# A nanobody against a Caldilineaceae DNA-binding protein

The starting design is a 114-residue nanobody that sits against a largely hydrophobic surface of its target, a DNA-binding protein from a Caldilineaceae bacterium. Every structure and binding outcome here comes from computer models of the pair, with nothing measured.

Target sequence: MHAKLPIATLTTEEWIVPSQGELEQFFAELASKLISVQQAADASGFQPSHIRNLLVTQRLLGIKLGRDWWTTRDAVEMYVQSERRPGPKTD

Starting design: QVQLVETGGGLVQPGGSLRLSCTASGFSFNNRLTTWYRQAPGKQRELVAVILVGLGLTNYTDSVRGRFTISRDNTKNMVYLQMNSLKPEDTAVYYCNVYGGNSWGQGTQVTVSS

Predicted starting complex, target first:
């Protein structure tokens, strides 16, 4: 499920773009790359609270829109690979 | 009060380059979706480029893809539009705006003419 960007608030009343559909399409392409904290947790195997902490501390690239944090699958993959340790895991 | 100022416009020959700047006062571009628009004489305002600051995600309208680059300098609270290979049809007033902003600046005129 793709992230839902609140596209209706991206226009100004004074400078109405050619159509709402065109605006929604333009921004929807960006939004299709955003994933939620839960989706990032599912993709990484981490708990959602850990993902949120990584976003808040900027260890994981992301953006806060309104009250919610968003990231990308590429950012999650880069983080997981950068934190991978060689050899068997302990404790 | 959010204020946005566009600068960097001018007269340039076809094939030339310009870099537009969007400077903000009263807020930071961090964690903001920032968009460049343009409006040519007799035409409706057109989307040009967008950047989702923080994630480096960008999009462009088809007519400028490959020629224009939207970017941000995190140290200067500025968003840029680098315009290369300019064509007469790029002639317009260029405006920047941000998600959640309520005002527009005066824009900056770009004229591409021999």
């Amino acid at each position: 499920m793709h992230a839902k960007l609140p596209i209706a608030t991206l226009t100004t009343e004074e400078w109405i773009v050619p159509s709402q559909g065109e605006l929604e399409q333009f921004f929807a392409e960006l939004a299709s790359k955003l994933i939620s904290v839960q989706q990032a947790a599912d993709a990484s195997g981490f708990q959602p609270s850990h993902i949120r902490n990584l976003l808040v501390t900027q260890r994981l690239l992301g953006i806060k829109l309104g009250r919610d944090w968003w990231t990308t699958r590429d950012a999650v993959e880069m983080y997981v690979q950068s934190e991978r340790r060689p050899g068997p895991k302990t404790d | 009060q959010v204020q946005l100022v566009e600068t960097g416009g001018g007269l340039v020959q076809p094939g030339g380059s310009l870099r537009l700047s969007c400077t903000a006062s009263g807020f930071s571009f961090n964690n903001r979706l920032t968009t460049w628009y343009r409006q040519a004489p007799g035409k409706q305002r057109e989307l040009v480029a967008v950047i989702l600051v923080g994630l480096g995600l960008t999009n462009y309208t088809d007519s400028v893809r490959g020629r224009f680059t939207i970017s941000r300098d995190n140290t200067k609270n500025m968003v840029y539009l680098q315009m290369n290979s300019l064509k007469p049809e790029d002639t317009a007033v260029y405006y920047c705006n941000v998600y959640g902003g309520n005002s527009w600046g005066q824009g900056t005129q770009v004229t591409v003419s021999s």

Numbering runs sequentially along each chain, without an antibody scheme. Residues belong to the binder unless marked as the target's.

In CDR1, Asn31 rests on target Ile63, and Leu33 on target Leu10 and Phe27. In CDR2, Val50 meets the target's helical Phe26 and Phe27, while Leu52, Leu55 and Leu57 cover a patch that includes target Lys33, Leu34, Ile63 and Thr72. Asn59 hydrogen-bonds to target Glu29 and the backbone of target Phe26. CDR3's Tyr99 lies against target Thr9 and Leu10, and the framework reaches target Trp15 and Phe26.

Each design is built on and compared with the template, meaning the best design so far.

## Leucine in place of Arg32

Does this variant show enhanced affinity over the template?

Prediction: No, diminished.

Arg32 in CDR1 only grazes target Ile63, and with leucine the model finds no reliable placement for the binder. So faint a contact does not explain the loss. The starting design remains the template.

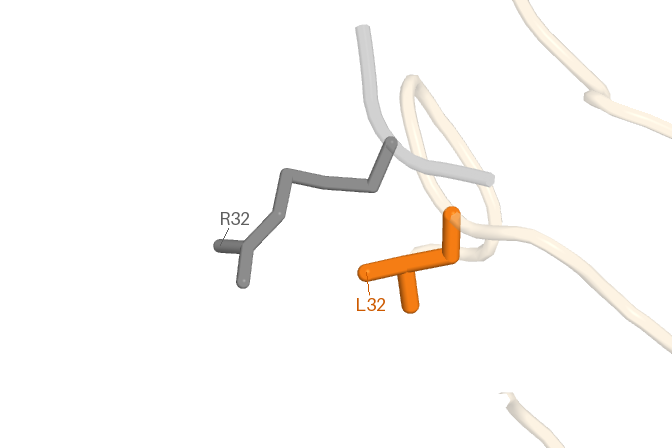
Leucine in place of Arg32, with no target residue near enough to draw; close-ups show old side chains in gray, new ones in orange and target residues in blue. Throughout, dashed lines are the polar contacts of just the one model drawn; the discussion ignores those that don't recur across predictions.

## Leucine in place of Phe29, alanine in place of Leu52

Do these edits strengthen or weaken the complex?

Prediction: They strengthen it.

Position 29 in CDR1 makes no lasting contact either way. Ala52 keeps Leu52's contact with target Ile63 but gives up target Leu34. Meanwhile Asn31 gains hydrogen bonds to the backbone of target Gly62 and Lys64, and Leu33 reaches target Leu30. Less bulk may let CDR1 settle closer, though neither edit is tested alone. Both enter the template.

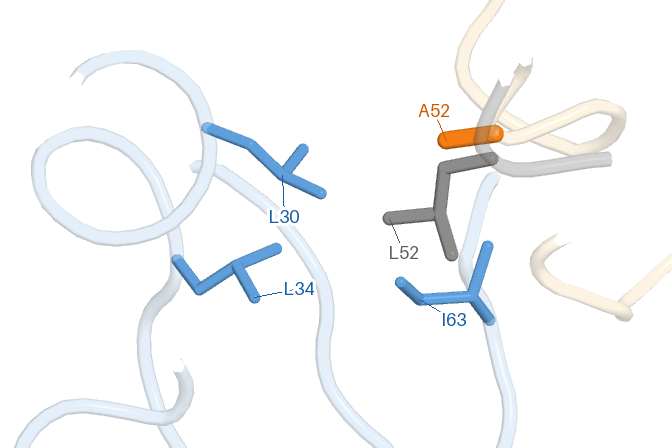
Alanine in place of Leu52, with target Leu30, Leu34 and Ile63.

## Threonine in place of Ser28, glutamate in place of Gly101

Is binding lower or higher after these edits?

Prediction: Neither; essentially the same.

Neither position, in CDR1 and CDR3 respectively, engages the target consistently before or after. Elsewhere, Leu47 and Ala52 lose contacts and Asn59 loses its hydrogen bond to the backbone of target Phe26, at no evident cost. The template stays.

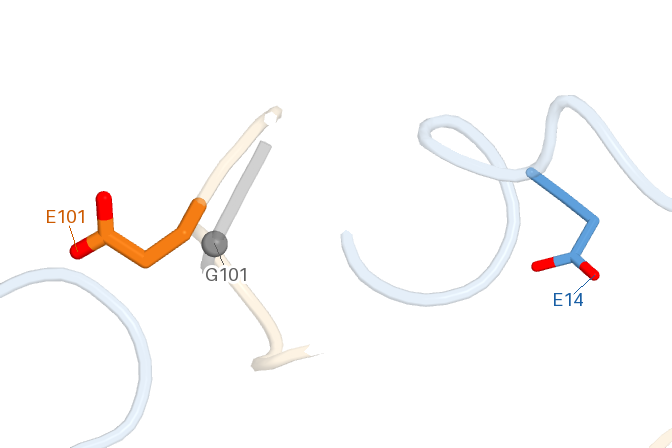
Glutamate in place of Gly101, with target Glu14.

## Threonine in place of Asn59

May I ask whether this edit loosens the binder's hold?

Prediction: Yes, the hold is reduced.

In the template, Asn59 hydrogen-bonds to the backbone of target Phe26; the variant has no dependable pose. Threonine is shorter and branched, and may fit poorly against this helix. The bond alone is an incomplete explanation, since the previous design loses it harmlessly. Asn59 stays.

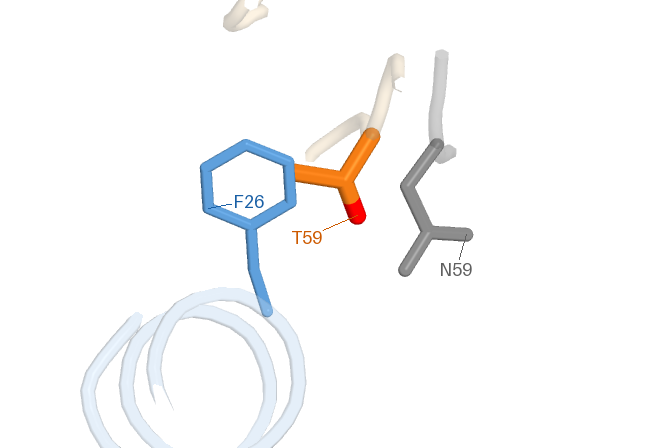
Threonine in place of Asn59, with target Phe26.

## Serine in place of Asn31, serine in place of Leu55, isoleucine in place of Tyr99, tyrosine in place of Gly100

What do these edits mean for binding?

Prediction: Greatly reduced binding.

Asn31 bonds to the target backbone and rests on target Trp69. Leu55 covers target Leu61, Gly62, Ile63 and Thr72, Tyr99 meets target Thr9, Leu10 and Leu65, and Gly100 skims target Glu13 and Glu14. The variant cannot be placed reliably. Shrinking well-seated side chains probably costs packing, but no single edit can be blamed. None is kept.

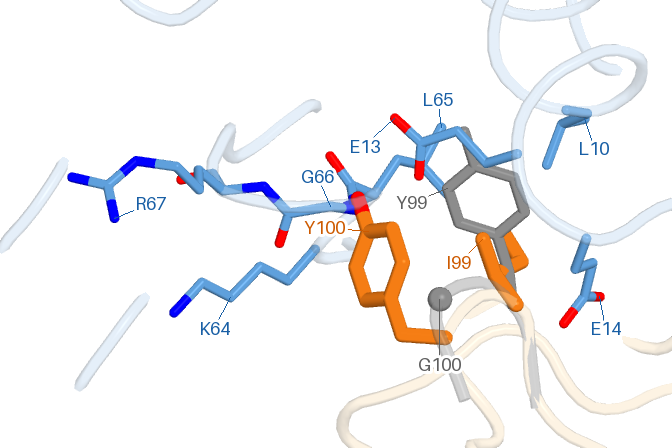
Isoleucine in place of Tyr99 and tyrosine in place of Gly100, laid onto the template's pose, with target Leu10, Glu13, Glu14 and Lys64 to Arg67.

## Alanine in place of Leu57

Does this variant have greater affinity than the template?

Prediction: No, greatly diminished.

Leu57 lies against Leu30 on the target's helix. With alanine, no convincing complex emerges, which suggests that a lone methyl group is too little to fill this hydrophobic site. The template is unchanged.

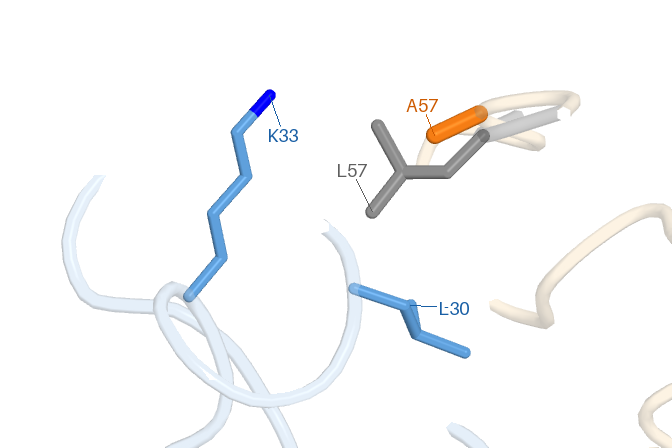
Alanine in place of Leu57, laid onto the template's pose, with target Leu30 and Lys33.

## Serine in place of Arg32, aspartate in place of Gly54, isoleucine in place of Leu55, methionine in place of Val98

Do these edits make the complex stronger or weaker?

Prediction: Weaker.

Arg32 and Gly54 sit lightly near target Ile63, Leu55 is well seated, and Val98 in CDR3 has no regular partner. The variant's placement is uncertain. Aspartate may bring charge too near the nonpolar patch around target Leu61, and isoleucine changes the shape at 55, but the effects cannot be separated. All are dropped.

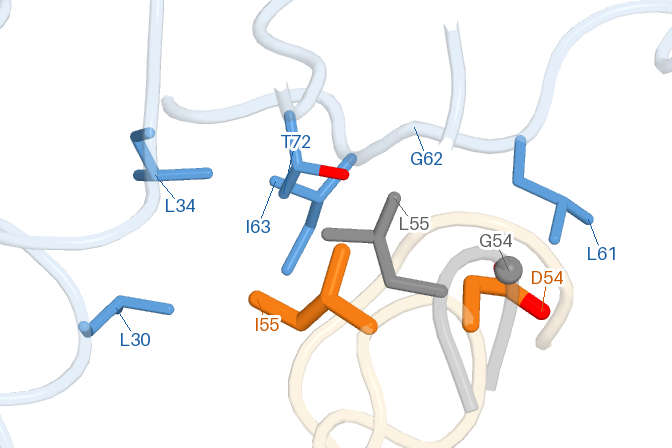
Isoleucine in place of Leu55 and aspartate in place of Gly54, with target Leu30, Leu34, Leu61, Gly62, Ile63 and Thr72.

## Lysine in place of Leu33, lysine in place of Asn97

Is binding lower or higher with these lysines?

Prediction: Much lower.

Leu33 nestles among target Leu10, Leu30 and Leu65, while Asn97 in CDR3 makes no lasting contact. The variant finds no settled pose. Burying a charge among leucines is a plausible cause, although Lys97 may contribute. Neither edit is kept.

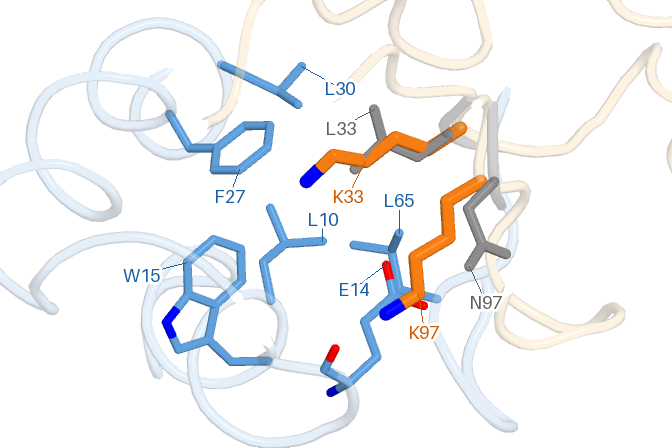
Lysines in place of Leu33 and Asn97, laid onto the template's pose, with target Leu10, Glu14, Trp15, Phe27, Leu30 and Leu65.

## Aspartate in place of Asn31, arginine in place of Leu57, serine in place of Tyr99, aspartate in place of Gly101

Would you say these edits reduce the binder's hold?

Prediction: Yes, greatly.

Gly101 has no regular partner, but the others do. Aspartate lacks Asn31's side-chain hydrogen-bond donor, arginine brings charge to where Leu57 meets target Leu30, and serine removes Tyr99's ring from target Leu10 and Leu65. Any of these might explain why the model cannot seat the variant. The template stays.

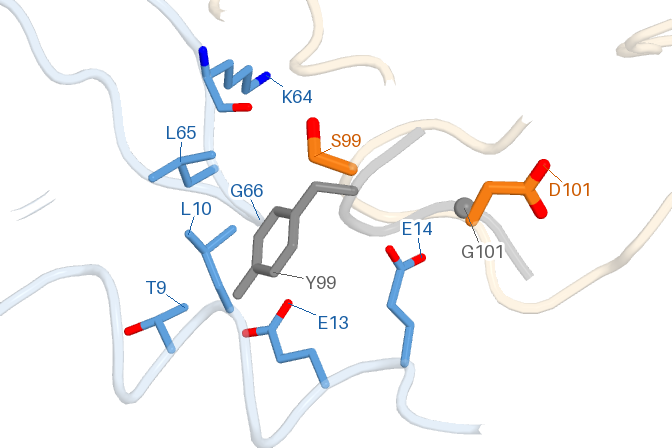
Serine in place of Tyr99 and aspartate in place of Gly101, laid onto the template's pose, with target Thr9, Leu10, Glu13, Glu14 and Lys64 to Gly66.

## Threonine in place of Arg32, valine in place of Thr34, alanine in place of Val50, serine in place of Thr58

How would you sum up the effect on binding?

Prediction: Enhanced binding.

Thr32 grazes target Ile63 as arginine does, and Ala50 keeps valine's contacts with target Phe26 and Phe27, so a small side chain appears sufficient against those rings. Positions 34 and 58 have no consistent partner before or after. The contacts do not explain the gain, and all four edits enter the template together.

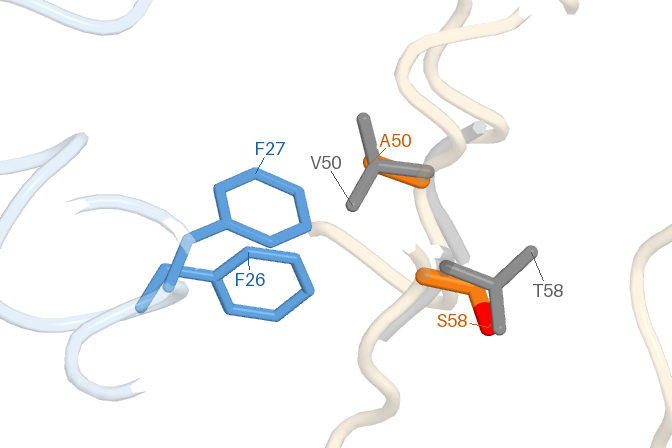
Alanine in place of Val50 and serine in place of Thr58, with target Phe26 and Phe27.

## Isoleucine in place of Leu57

Does this variant show enhanced affinity over the template?

Prediction: No, comparable.

Leu57 now touches target Leu30 and Lys33; isoleucine keeps only the lysine. An equally large hydrophobic side chain seems to serve about as well, so the template retains leucine.

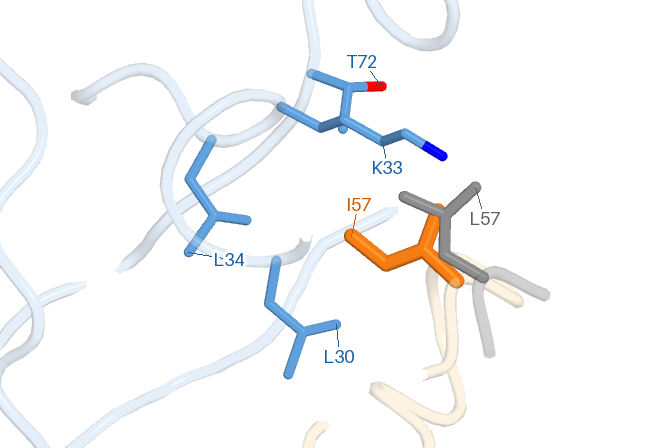
Isoleucine in place of Leu57, with target Leu30, Lys33, Leu34 and Thr72.

## Valine in place of Leu57

Does this edit strengthen or weaken the complex?

Prediction: It strengthens it greatly.

Valine keeps target Lys33 and trades target Leu30 for Leu34 as the pose shifts. Asn31 now rests on target Gln58 and Gly62 and bonds to the backbone of target Leu60, leaving target Lys64 and Trp69. Asn30 loses a hydrogen bond to target Gln58.

Size seems to matter at 57: valine may allow a closer fit than leucine or isoleucine while supplying packing that alanine, tried on an earlier template, cannot. Val57 is carried forward.

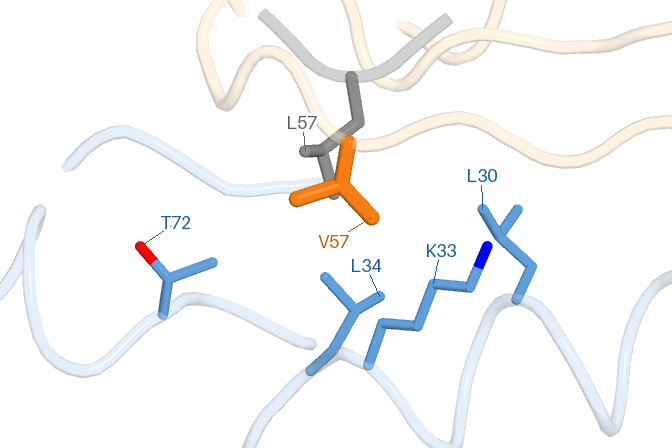
Valine in place of Leu57, with target Leu30, Lys33, Leu34 and Thr72.

## Asparagine in place of Thr32

Is binding lower or higher after this edit?

Prediction: Neither; essentially the same.

Both side chains merely brush target Gly62 and Ile63, and framework Gln44 picks up target Ile16 without evident benefit. This peripheral position appears to accept either small polar residue. Thr32 stays.

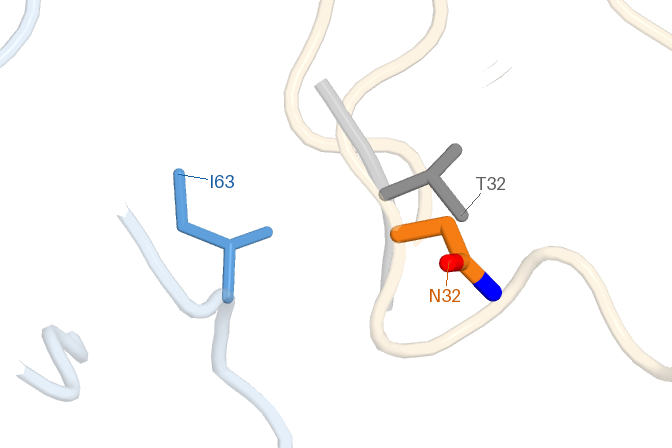
Asparagine in place of Thr32, with target Ile63.

## Asparagine in place of Leu33, aspartate in place of Leu55, tyrosine in place of Ser58, isoleucine in place of Tyr99

Might I ask whether these edits reduce the hold?

Prediction: Yes, greatly.

In this template, Leu33 meets target Leu30 and Ile63, Leu55 covers target Leu61, Gly62, Thr71 and Thr72, and Tyr99 meets target Phe27 and Leu65. Ser58's backbone hydrogen-bonds to target Lys33. No trustworthy pose survives the edits. Replacing both leucines with polar groups is a likely cause, though not an isolated one. Nothing is kept.

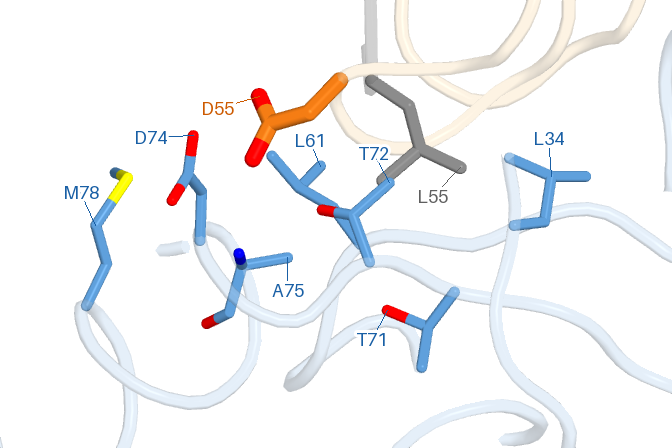
Aspartate in place of Leu55, laid onto the template's pose, with target Leu34, Leu61, Thr71, Thr72, Asp74, Ala75 and Met78.

## Methionine in place of Leu33, glutamine in place of Gly54, asparagine in place of Leu55, phenylalanine in place of Tyr99

What is the consequence for binding?

Prediction: Greatly reduced binding.

Again the binder cannot be placed with confidence. Methionine and phenylalanine preserve the hydrophobic character that faces target Leu30 and Phe27. Glutamine adds bulk where Gly54 skims target Leu61, and asparagine makes Leu55's neighbouring contact polar. The CDR2 pair looks more disruptive, but that is an inference. The template stands.

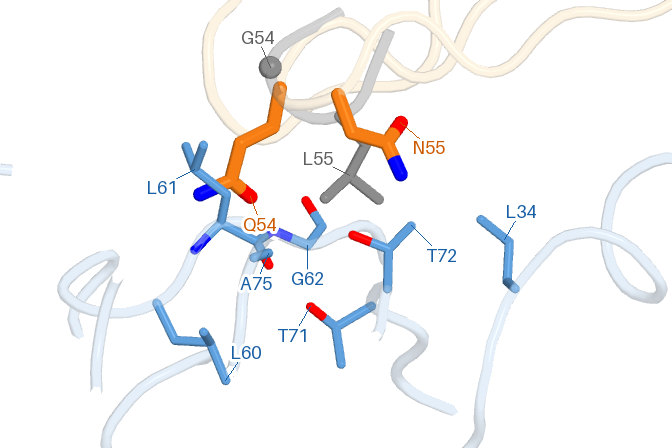
Asparagine in place of Leu55 and glutamine in place of Gly54, laid onto the template's pose, with target Leu34, Leu60 to Gly62, Thr71, Thr72 and Ala75.

## Alanine in place of Gly54

Does this variant have greater affinity than the template?

Prediction: Yes, enhanced.

Glycine skims target Leu61; alanine also lightly reaches target Gly62 and Ile63. The pose shifts, and Asn31 exchanges its recently gained contacts for a hydrogen bond to target Gln58, renewed backbone pairing with target Lys64 and packing against target Trp69. The methyl group may steady the loop without the bulk or polarity of aspartate or glutamine. Ala54 is kept.

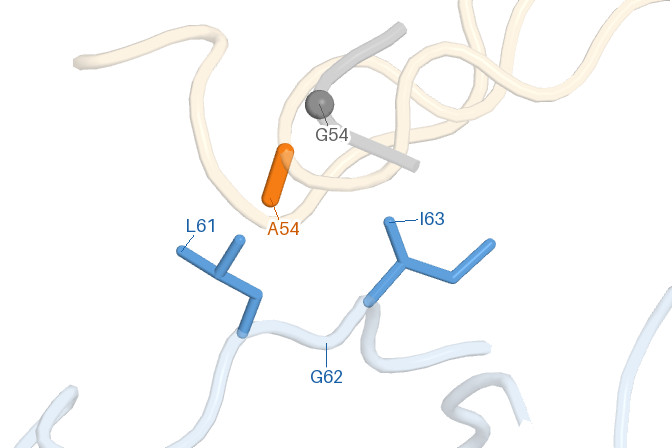
Alanine in place of Gly54, with target Leu61, Gly62 and Ile63.

## What the predictions favor

That last design is the best overall, with a confidently modelled interface and far better predicted binding than the start. It carries Leu29, Thr32, Val34, Ala50, Ala52, Ala54, Val57 and Ser58.

Final design: QVQLVETGGGLVQPGGSLRLSCTASGFSLNNTLVTWYRQAPGKQRELVAAIAVALGVSNYTDSVRGRFTISRDNTKNMVYLQMNSLKPEDTAVYYCNVYGGNSWGQGTQVTVSS

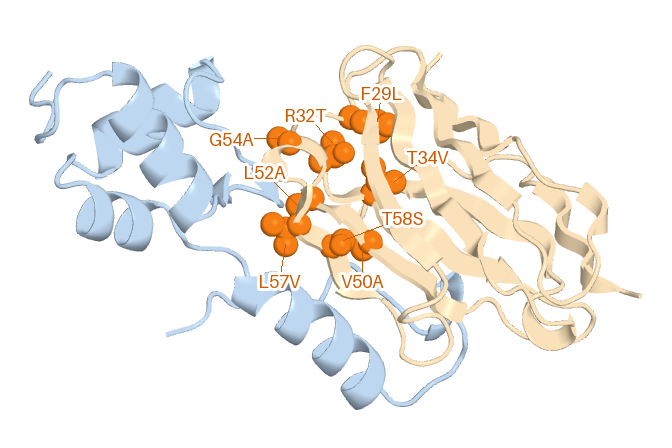
The final complex, with the target in pale blue, the binder in pale orange and side chains that differ from the start as orange spheres.

The predictions favor hydrophobic packing of carefully matched size. Leu33 sits against target Phe27, Leu30 and Leu65, Leu55 against target Leu61 to Ile63, Thr71 and Thr72, and Tyr99 against target Leu10 and Phe27. Every design that alters these three fares worse, though always with other edits present. Around them, compact side chains are favored: valine at 57 and alanine at 54, each supported by a single edit, and alanines at 50 and 52, which arrive in groups.

Polar residues complete the modelled interface. Asn31 bonds to target Gln58 and the backbone of target Gly62 and Lys64, and Asn59 to target Glu29 and the backbone of target Phe26. In the framework, Arg65 forms a salt bridge with target Glu29, while Tyr37 and Leu47 cover target Trp15.

The predictions argue against leucine at 32, alanine at 57 and threonine at 59. Less directly, they discourage charged or polar groups at 33, 54, 55 and 57, which face this target's largely nonpolar surface.